Q: What is the target, and where is its site?

A: It is TDSAC_0873, a UPF0102 protein from Thermodesulfobium, possibly just one domain of it. The site is a strand and the helices and loops around it.

Q: The target sequence is MSNRDKGNIYESIACNYLIGNGYIVCDRNLSAGVGEIDILAKKDNILVLVEVKGKSSEKFGHPLEFITKNKLLRIKKAYNLLLSQGILPEHEIVRVDLIYFKANSEYVHIIGDDWIL

The starting 77-residue minibinder is MIDIEEIKKEVKELLEENGFDVTKIEFKSITVRKEGDKLIVEIRFKFGGLEFDAFFDVSNPDDFPERIIFWLKELIQ

Structure prediction before any mutation:
């Protein structure tokens, strides 16, 4: 199974997980400028920009290394562009979440205080 | 039958043995369910300004606390 095939499966599992936890999945693989948002989700007044990653990134070793200050800045630029286009659902808060997979049945959803935009 | 409070205690003890500050970990829930041939464990907790909802595929319930520790070490460093 290729890394692209694993990534597609992981994104589908992440969507089902989010729906099961009361999120609305609004869009997937949304391109905005130099950035891409893997899953656009919403719960209550919170818009959630979800990054989906798999363990195939063994070089880094730790899931939290995927969410850097530079990554957050790129996501913020993508979010601001989408916001200016008027296509985003109504929200009061926007945050970035990580869903990290070791395998199809072994994953974690991570929310960070510093990841609110 | 899984004793959730004993699991929380064992996890805290193992975390201390591995150098983590257990006073900063807040366990919110542990749920176990069967999915086909798999036993799926869901753990929700907070640590260091982060919230986690983690899923484990366990084949042996006796290994459960150690599986949590291995995951936490990878996630939290």
């Amino acid at each position: 199974m290729s890394n692209r095939d694993k990534g597609n499966i992981y994104e589908s599992i992440a969507c089902n997980y989010l729906i099961g936890n009361g999120y609305i999945v609004c869009d997937r693989n949304l391109s905005a400028g130099v950035g891409e948002i893997d899953i656009l989700a919403k719960k209550d007044n919170i818009l959630v920009l979800v990054e989906v990653k798999g363990k195939s990134s063994e070089k880094f070793g730790h899931p939290l290394e995927f969410i850097t200050k530079n990554k957050l800045l790129r996501i913020k630029k993508a979010y601001n562009l989408l916001l200016s286009q008027g296509i985003l659902p109504e929200h009061e808060i926007v945050r970035v979440d990580l869903i990290y997979f070791k395998a199809n049945s072994e994953y974690v959803h991570i929310i960070g205080d510093d990841w609110i935009l | 039958m899984i004793d959730i409070e004993e699991i929380k205690k064992e996890v805290k003890e193992l975390l201390e043995e591995n150098g983590f500050d257990v006073t900063k970990i807040e366990f919110k829930s542990i749920t176990v369910r069967k999915e086909g041939d798999k036993l799926i464990v869901e753990i929700r907790f907070k640590f260091g300004g982060l919230e986690f909802d983690a899923f484990f595929d366990v084949s042996n319930p006796d290994d459960f606390p150690e599986r949590i520790i291995f995951w936490l070490k990878e996630l939290i460093q």

How do they meet?

A: The binder's third strand pairs with target Y107, H109 and I111, while its second helix lies against target P63, K102 and V108. All structures and binding effects here are predictions and may be mistaken. Each variant is compared with the parent sequence, the best design so far.

Q: What do D53T, D57Q and L75I do to the binder?

A: D53 hydrogen-bonds to target Y17 and pairs with H109, D57 grazes target S105, and L75 contacts target P63 and V108. Predicted affinity is essentially unchanged, so the parent sequence stays. T53 loses the Y17 hydrogen bond and I75 loses P63, perhaps offset by new bonds from Q57 to S105 and I75 to target H62.

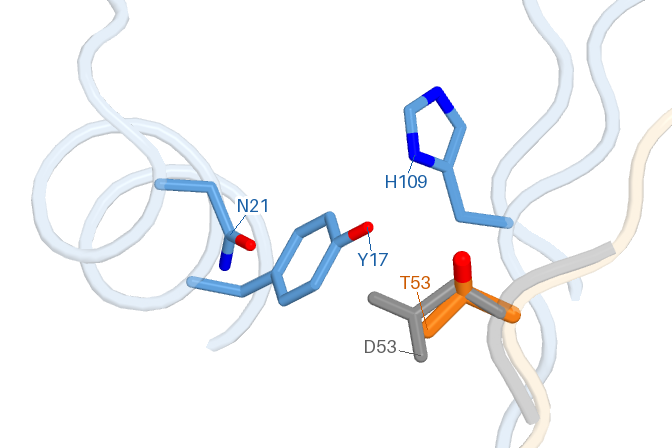
D53T near target Y17, N21 and H109, with the old side chain gray, the new one orange and target residues blue. These views use one predicted model apiece and draw its polar contacts as dashes; a bond that most other predictions lack is treated as absent in the text.

Q: And F55Y, D57E and K73F?

A: F55 lies against target Y17 and Y107, D57 brushes target S105, and K73 has no stable contact. The variant ranks worse. E57 pairs with S105, while Y55 trades Y17 for S105. Its hydroxyl may fit poorly, but no mutation is isolated.

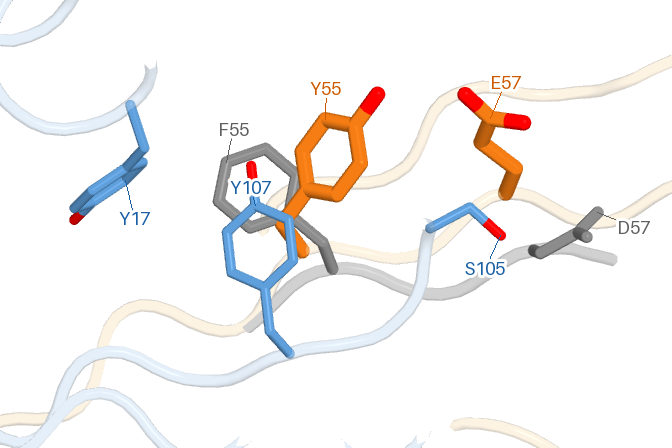
F55Y and D57E with target Y17, S105 and Y107.

Q: What about G49R, F52Y and F55I?

A: G49 makes a backbone hydrogen bond to target D113, F52 rests on target V108 and I110, and F55 on target Y17 and Y107. Predicted affinity rises, and this becomes the parent sequence. R49 forms a salt bridge with D113 and touches target I116, Y52 keeps the ring's contacts, and I55 retains Y107. The charge pair plausibly helps, though the mutations share the credit.

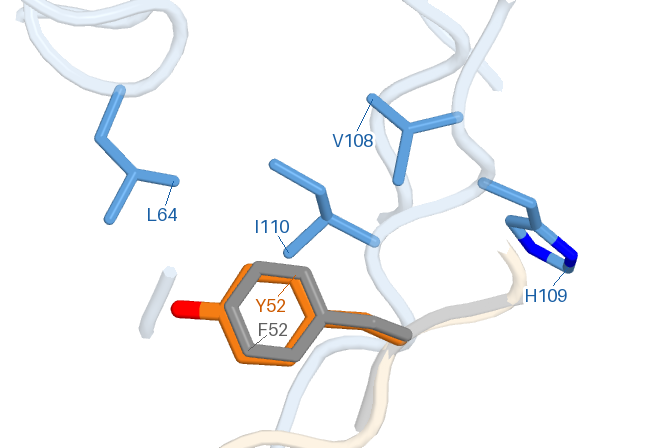
F52Y beside target L64, V108, H109 and I110.

Q: How do L39Y, I40R and I76F fare?

A: L39 and I76 make no lasting contact, and I40 only skims target S105. The variant ranks about level and is not kept. Y39 stays clear, R40 still skims S105, and F76 just reaches target H62, so these positions seem peripheral.

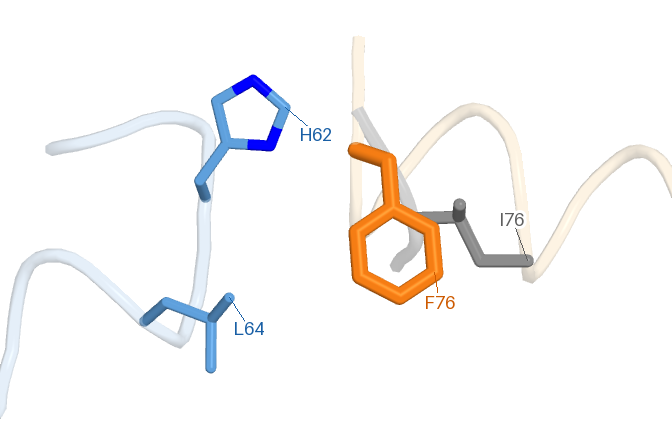
I76F with target H62 and L64.

Q: What happens with D53N, L75Q and Q77L?

A: D53 bonds to target Y17, L75 covers target P63 and V108, and Q77 grazes target H62. Predicted affinity falls sharply. N53 preserves the hydrogen bond, but Q75 and L77 make no stable contact. Putting a polar amide against a hydrophobic patch at position 75 is a likely cost.

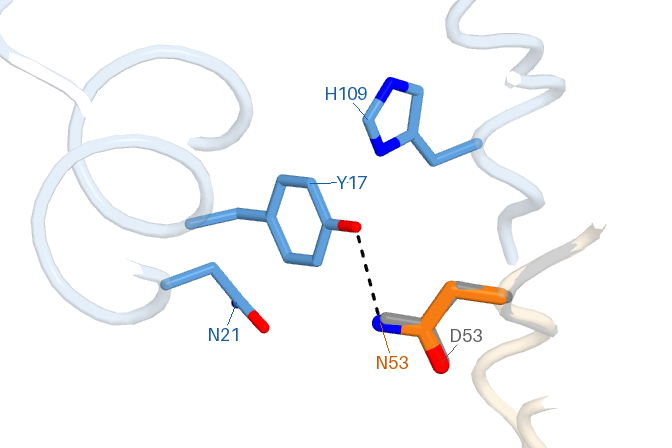
D53N with target Y17, N21 and H109.

Q: And D53V, W71D and Q77Y?

A: D53 meets target Y17, W71 spans target K102 and E106 through V108, and Q77 brushes target H62. Predicted affinity holds steady, and the parent sequence stays. V53 still touches Y17, and Y77 is free. D71 forms a salt bridge with K102, which may compensate for the missing ring despite the like charge of E106 nearby.

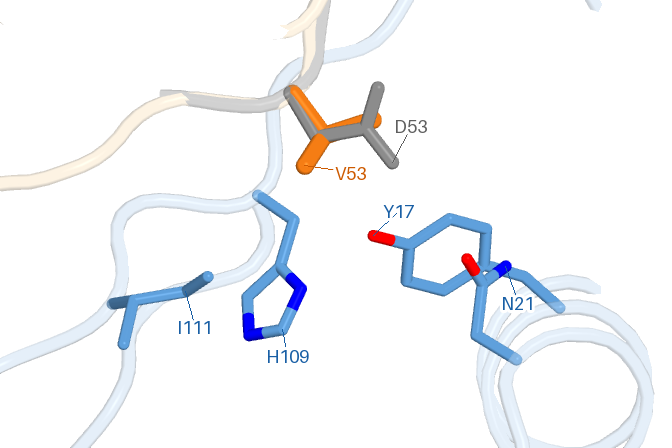
D53V with target Y17, N21, H109 and I111.

Q: What follows from D53L, F56H and Q77H?

A: D53 bonds to target Y17, F56 skims target S105 and E106, and Q77 skims target H62. The variant ranks far worse. L53 touches Y17 without bonding, H56 remains marginal, H77 has no partner, and binder R44 loses its hydrogen bond to target N21. These small changes do not explain so large a drop.

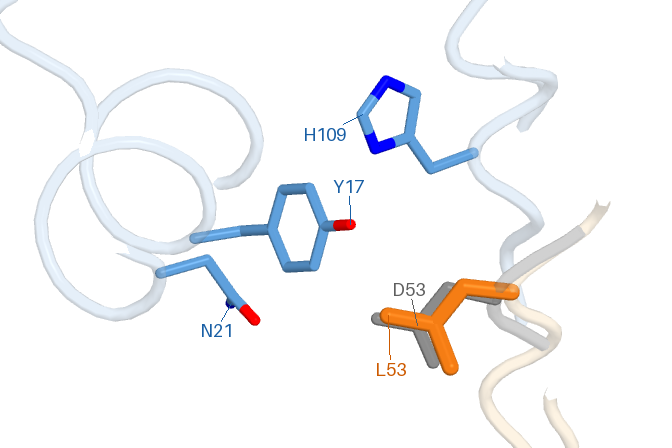
D53L with target Y17, N21 and H109.

Q: How about D53E, I55V and E74A?

A: D53 contacts target Y17, I55 contacts target Y107, and E74 forms a salt bridge with target K102. The set is predicted to diminish binding. E53 and V55 preserve their contacts, while A74 trades the bridge for a backbone bond to target H62. Binder L50 and A54 also lose target I110 and V108, respectively, so looser packing may contribute.

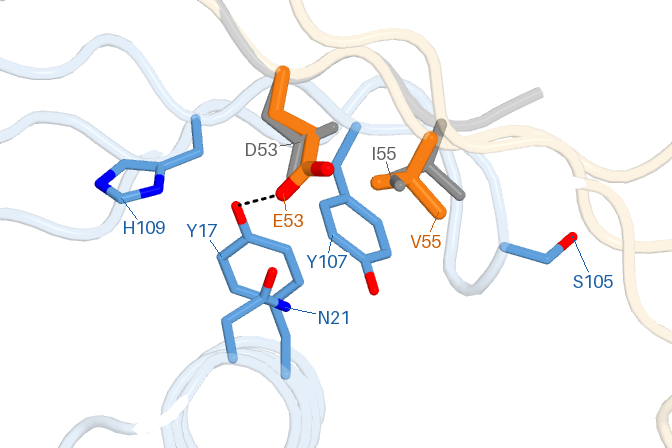
D53E and I55V with target Y17, N21, S105, Y107 and H109.

Q: What do L50H, E51D and A54R do?

A: L50 nestles against target I110, G112 and L117, E51 pairs with target I111, and A54 touches target V108. Predicted affinity decreases steeply. No reliable bound arrangement emerges, possibly because histidine and arginine bring polar groups to the strand's hydrophobic face.

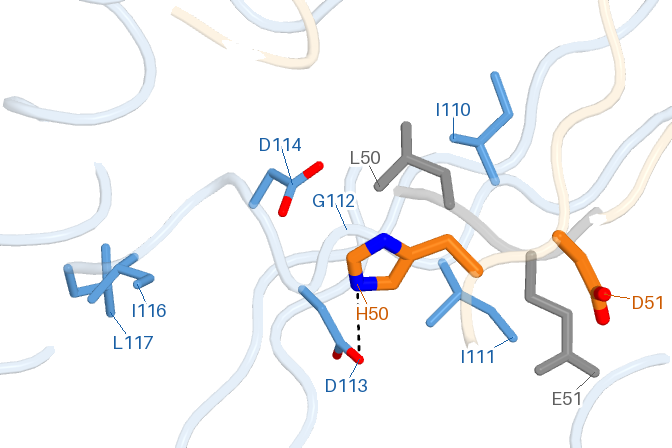
L50H and E51D with target I110 through D114, I116 and L117.

Q: And D53L with I55M and Q77R?

A: D53 bonds to target Y17, I55 lies on target Y107, and Q77 grazes target H62. This variant ranks worse. L53 loses the Y17 hydrogen bond, while M55 and R77 keep the old contacts. Binder R44 again releases target N21, suggesting that leucine disturbs this neighboring bond.

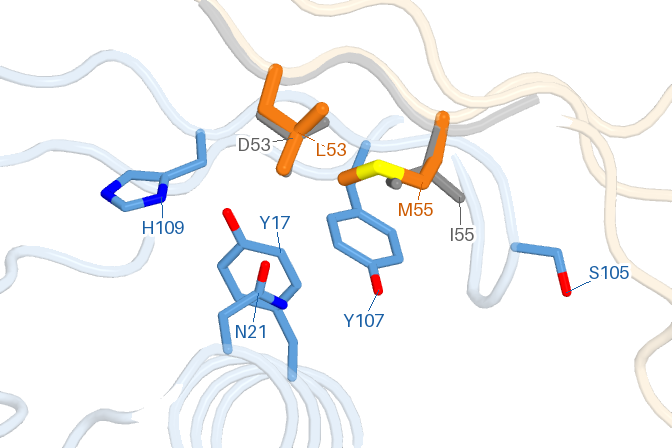
D53L and I55M with target Y17, N21, S105, Y107 and H109.

Q: What about D53S, D57E and E74L?

A: D53 meets target Y17, D57 pairs with target S105, and E74 bridges to target K102. Predicted affinity stays about the same, so nothing carries forward. S53 gives up Y17, and E57 still bonds to S105. L74 settles against target F60 through P63, where packing may replace the salt bridge.

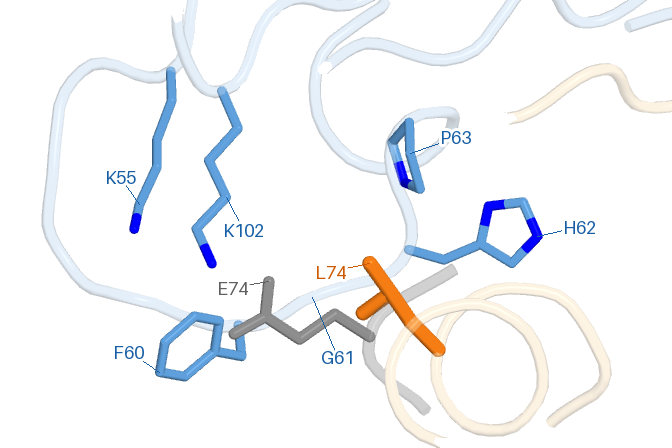
E74L with target K55, F60 through P63, and K102.

Q: How do I40R, A54L and N60K fare?

A: I40 brushes target S105, A54 touches target V108, and N60 has no stable contact. Predicted affinity increases, making this the parent sequence. R40 and K60 add no firm contact, while L54 puts a larger hydrophobic group on V108. Binder I55 gains target Y17, and binder F56 and W71 gain interactions with target E106. Fuller packing at 54 is a plausible cause, though it is not tested alone.

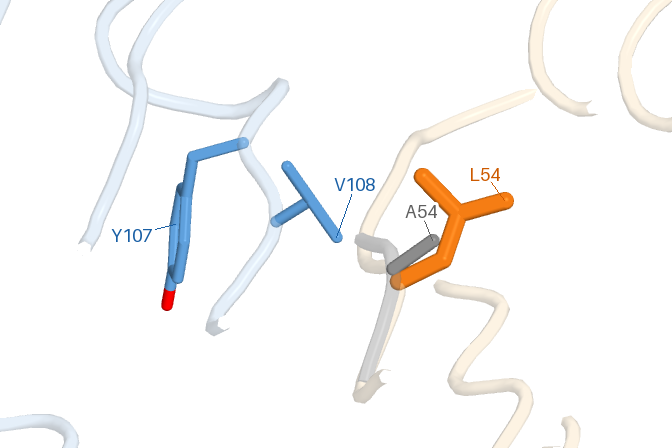
A54L beside target Y107 and V108.

Q: What comes of E51M, W71H and Q77Y?

A: E51 pairs with target I111, W71 spreads over target Y100, K102 and E106 through V108, and Q77 skims target H62. Predicted affinity falls. M51 and Y77 behave like their predecessors, but H71 keeps only E106, and binder R67 loses its salt bridge to that residue. Unlike aspartate, histidine gains no K102 bridge, which may leave the lost packing uncompensated.

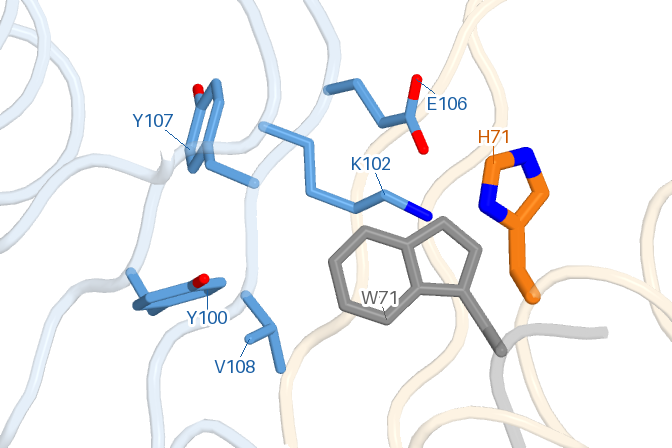
W71H with target Y100, K102, E106, Y107 and V108.

Q: And L50I, I55M and D57E?

A: L50 contacts target I110, G112 and L117, I55 contacts target Y17 and Y107, and D57 grazes target S105. The ranking hardly moves, and the parent sequence stays. I50 makes only glancing contacts and M55 loses Y17. E57 resting on S105 and a new bond from binder R40 to Y107 may balance those losses.

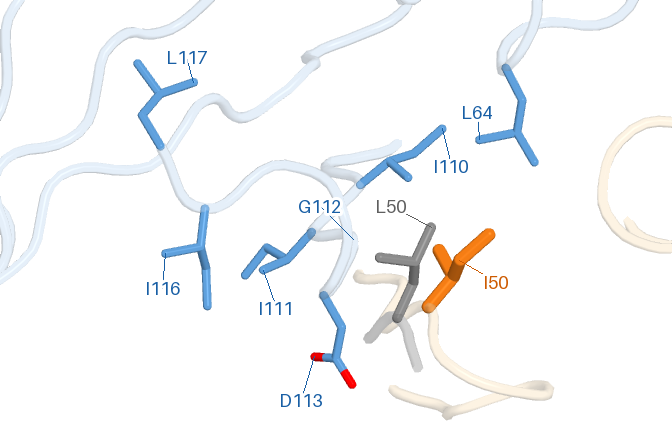
L50I with target L64, I110 through D113, I116 and L117.

Q: What happens with L50N, Y52N and I76V?

A: L50 and Y52 flank target I110, Y52 also covers target V108, and I76 brushes target H62. The mutations are predicted to diminish binding greatly. The model cannot place the binder with confidence, probably because small polar amides replace much of its hydrophobic surface.

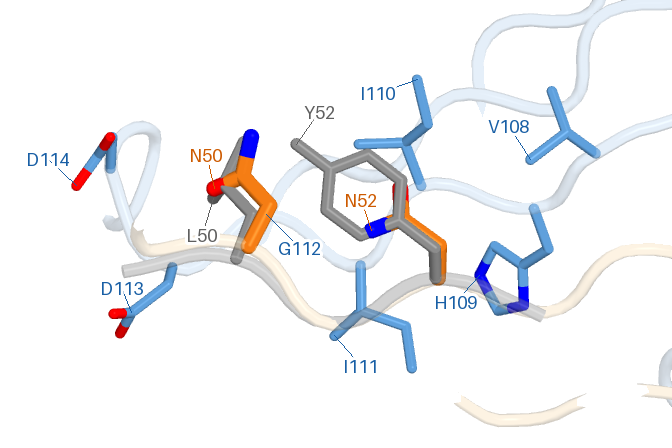
L50N and Y52N with target V108 through D114.

Q: What about L50K, E51T and W71F?

A: L50 sits on target I110, G112 and L117, E51 pairs with target I111, and W71 covers the patch around target E106 and bonds to it. The variant ranks much worse. T51 keeps the pairing, and F71 keeps the packing without the bond. K50 forms a salt bridge with target D114, but binder R49 loses its own with target D113. Lysine may pull this end out of its favored arrangement.

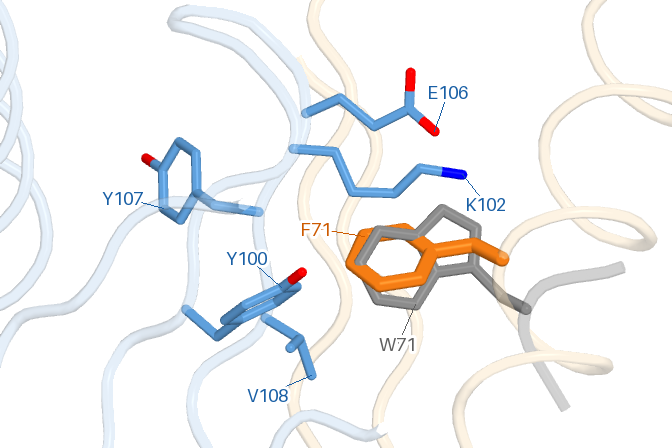
W71F with target Y100, K102, E106, Y107 and V108.

Q: Which design is best overall?

A: The one carrying I40R, G49R, F52Y, A54L, F55I and N60K. It ranks far better than the start and has a confidently predicted interface.

Its sequence is MIDIEEIKKEVKELLEENGFDVTKIEFKSITVRKEGDKLRVEIRFKFGRLEYDLIFDVSKPDDFPERIIFWLKELIQ

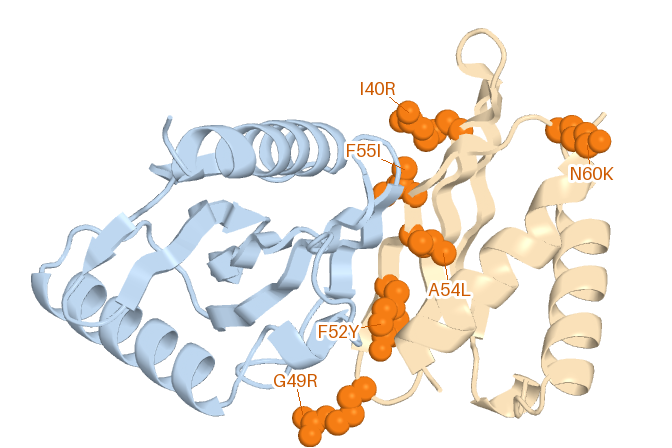
The final complex, with the target pale blue, the binder pale orange and side chains that differ from the start as orange spheres.

Q: What does this target want from a binder?

A: The predictions favor a strand whose positions 51, 53 and 55 pair with target I111, H109 and Y107. Hydrophobic side chains at binder 50, 52, 54 and 75 suit the surface around target V108, I110 and P63. Binder R49 complements target D113, R44 bonds to target N21, and R67, W71 and E74 engage target E106 and K102.

Binder 53 tolerates threonine, valine or serine, while 71 and 74 can apparently exchange packing and charge pairing. Since mutations come in groups, individual effects remain inferences, but the predictions argue against leucine at 53 and against polar or charged replacements at binder 50, 52, 54 and 75.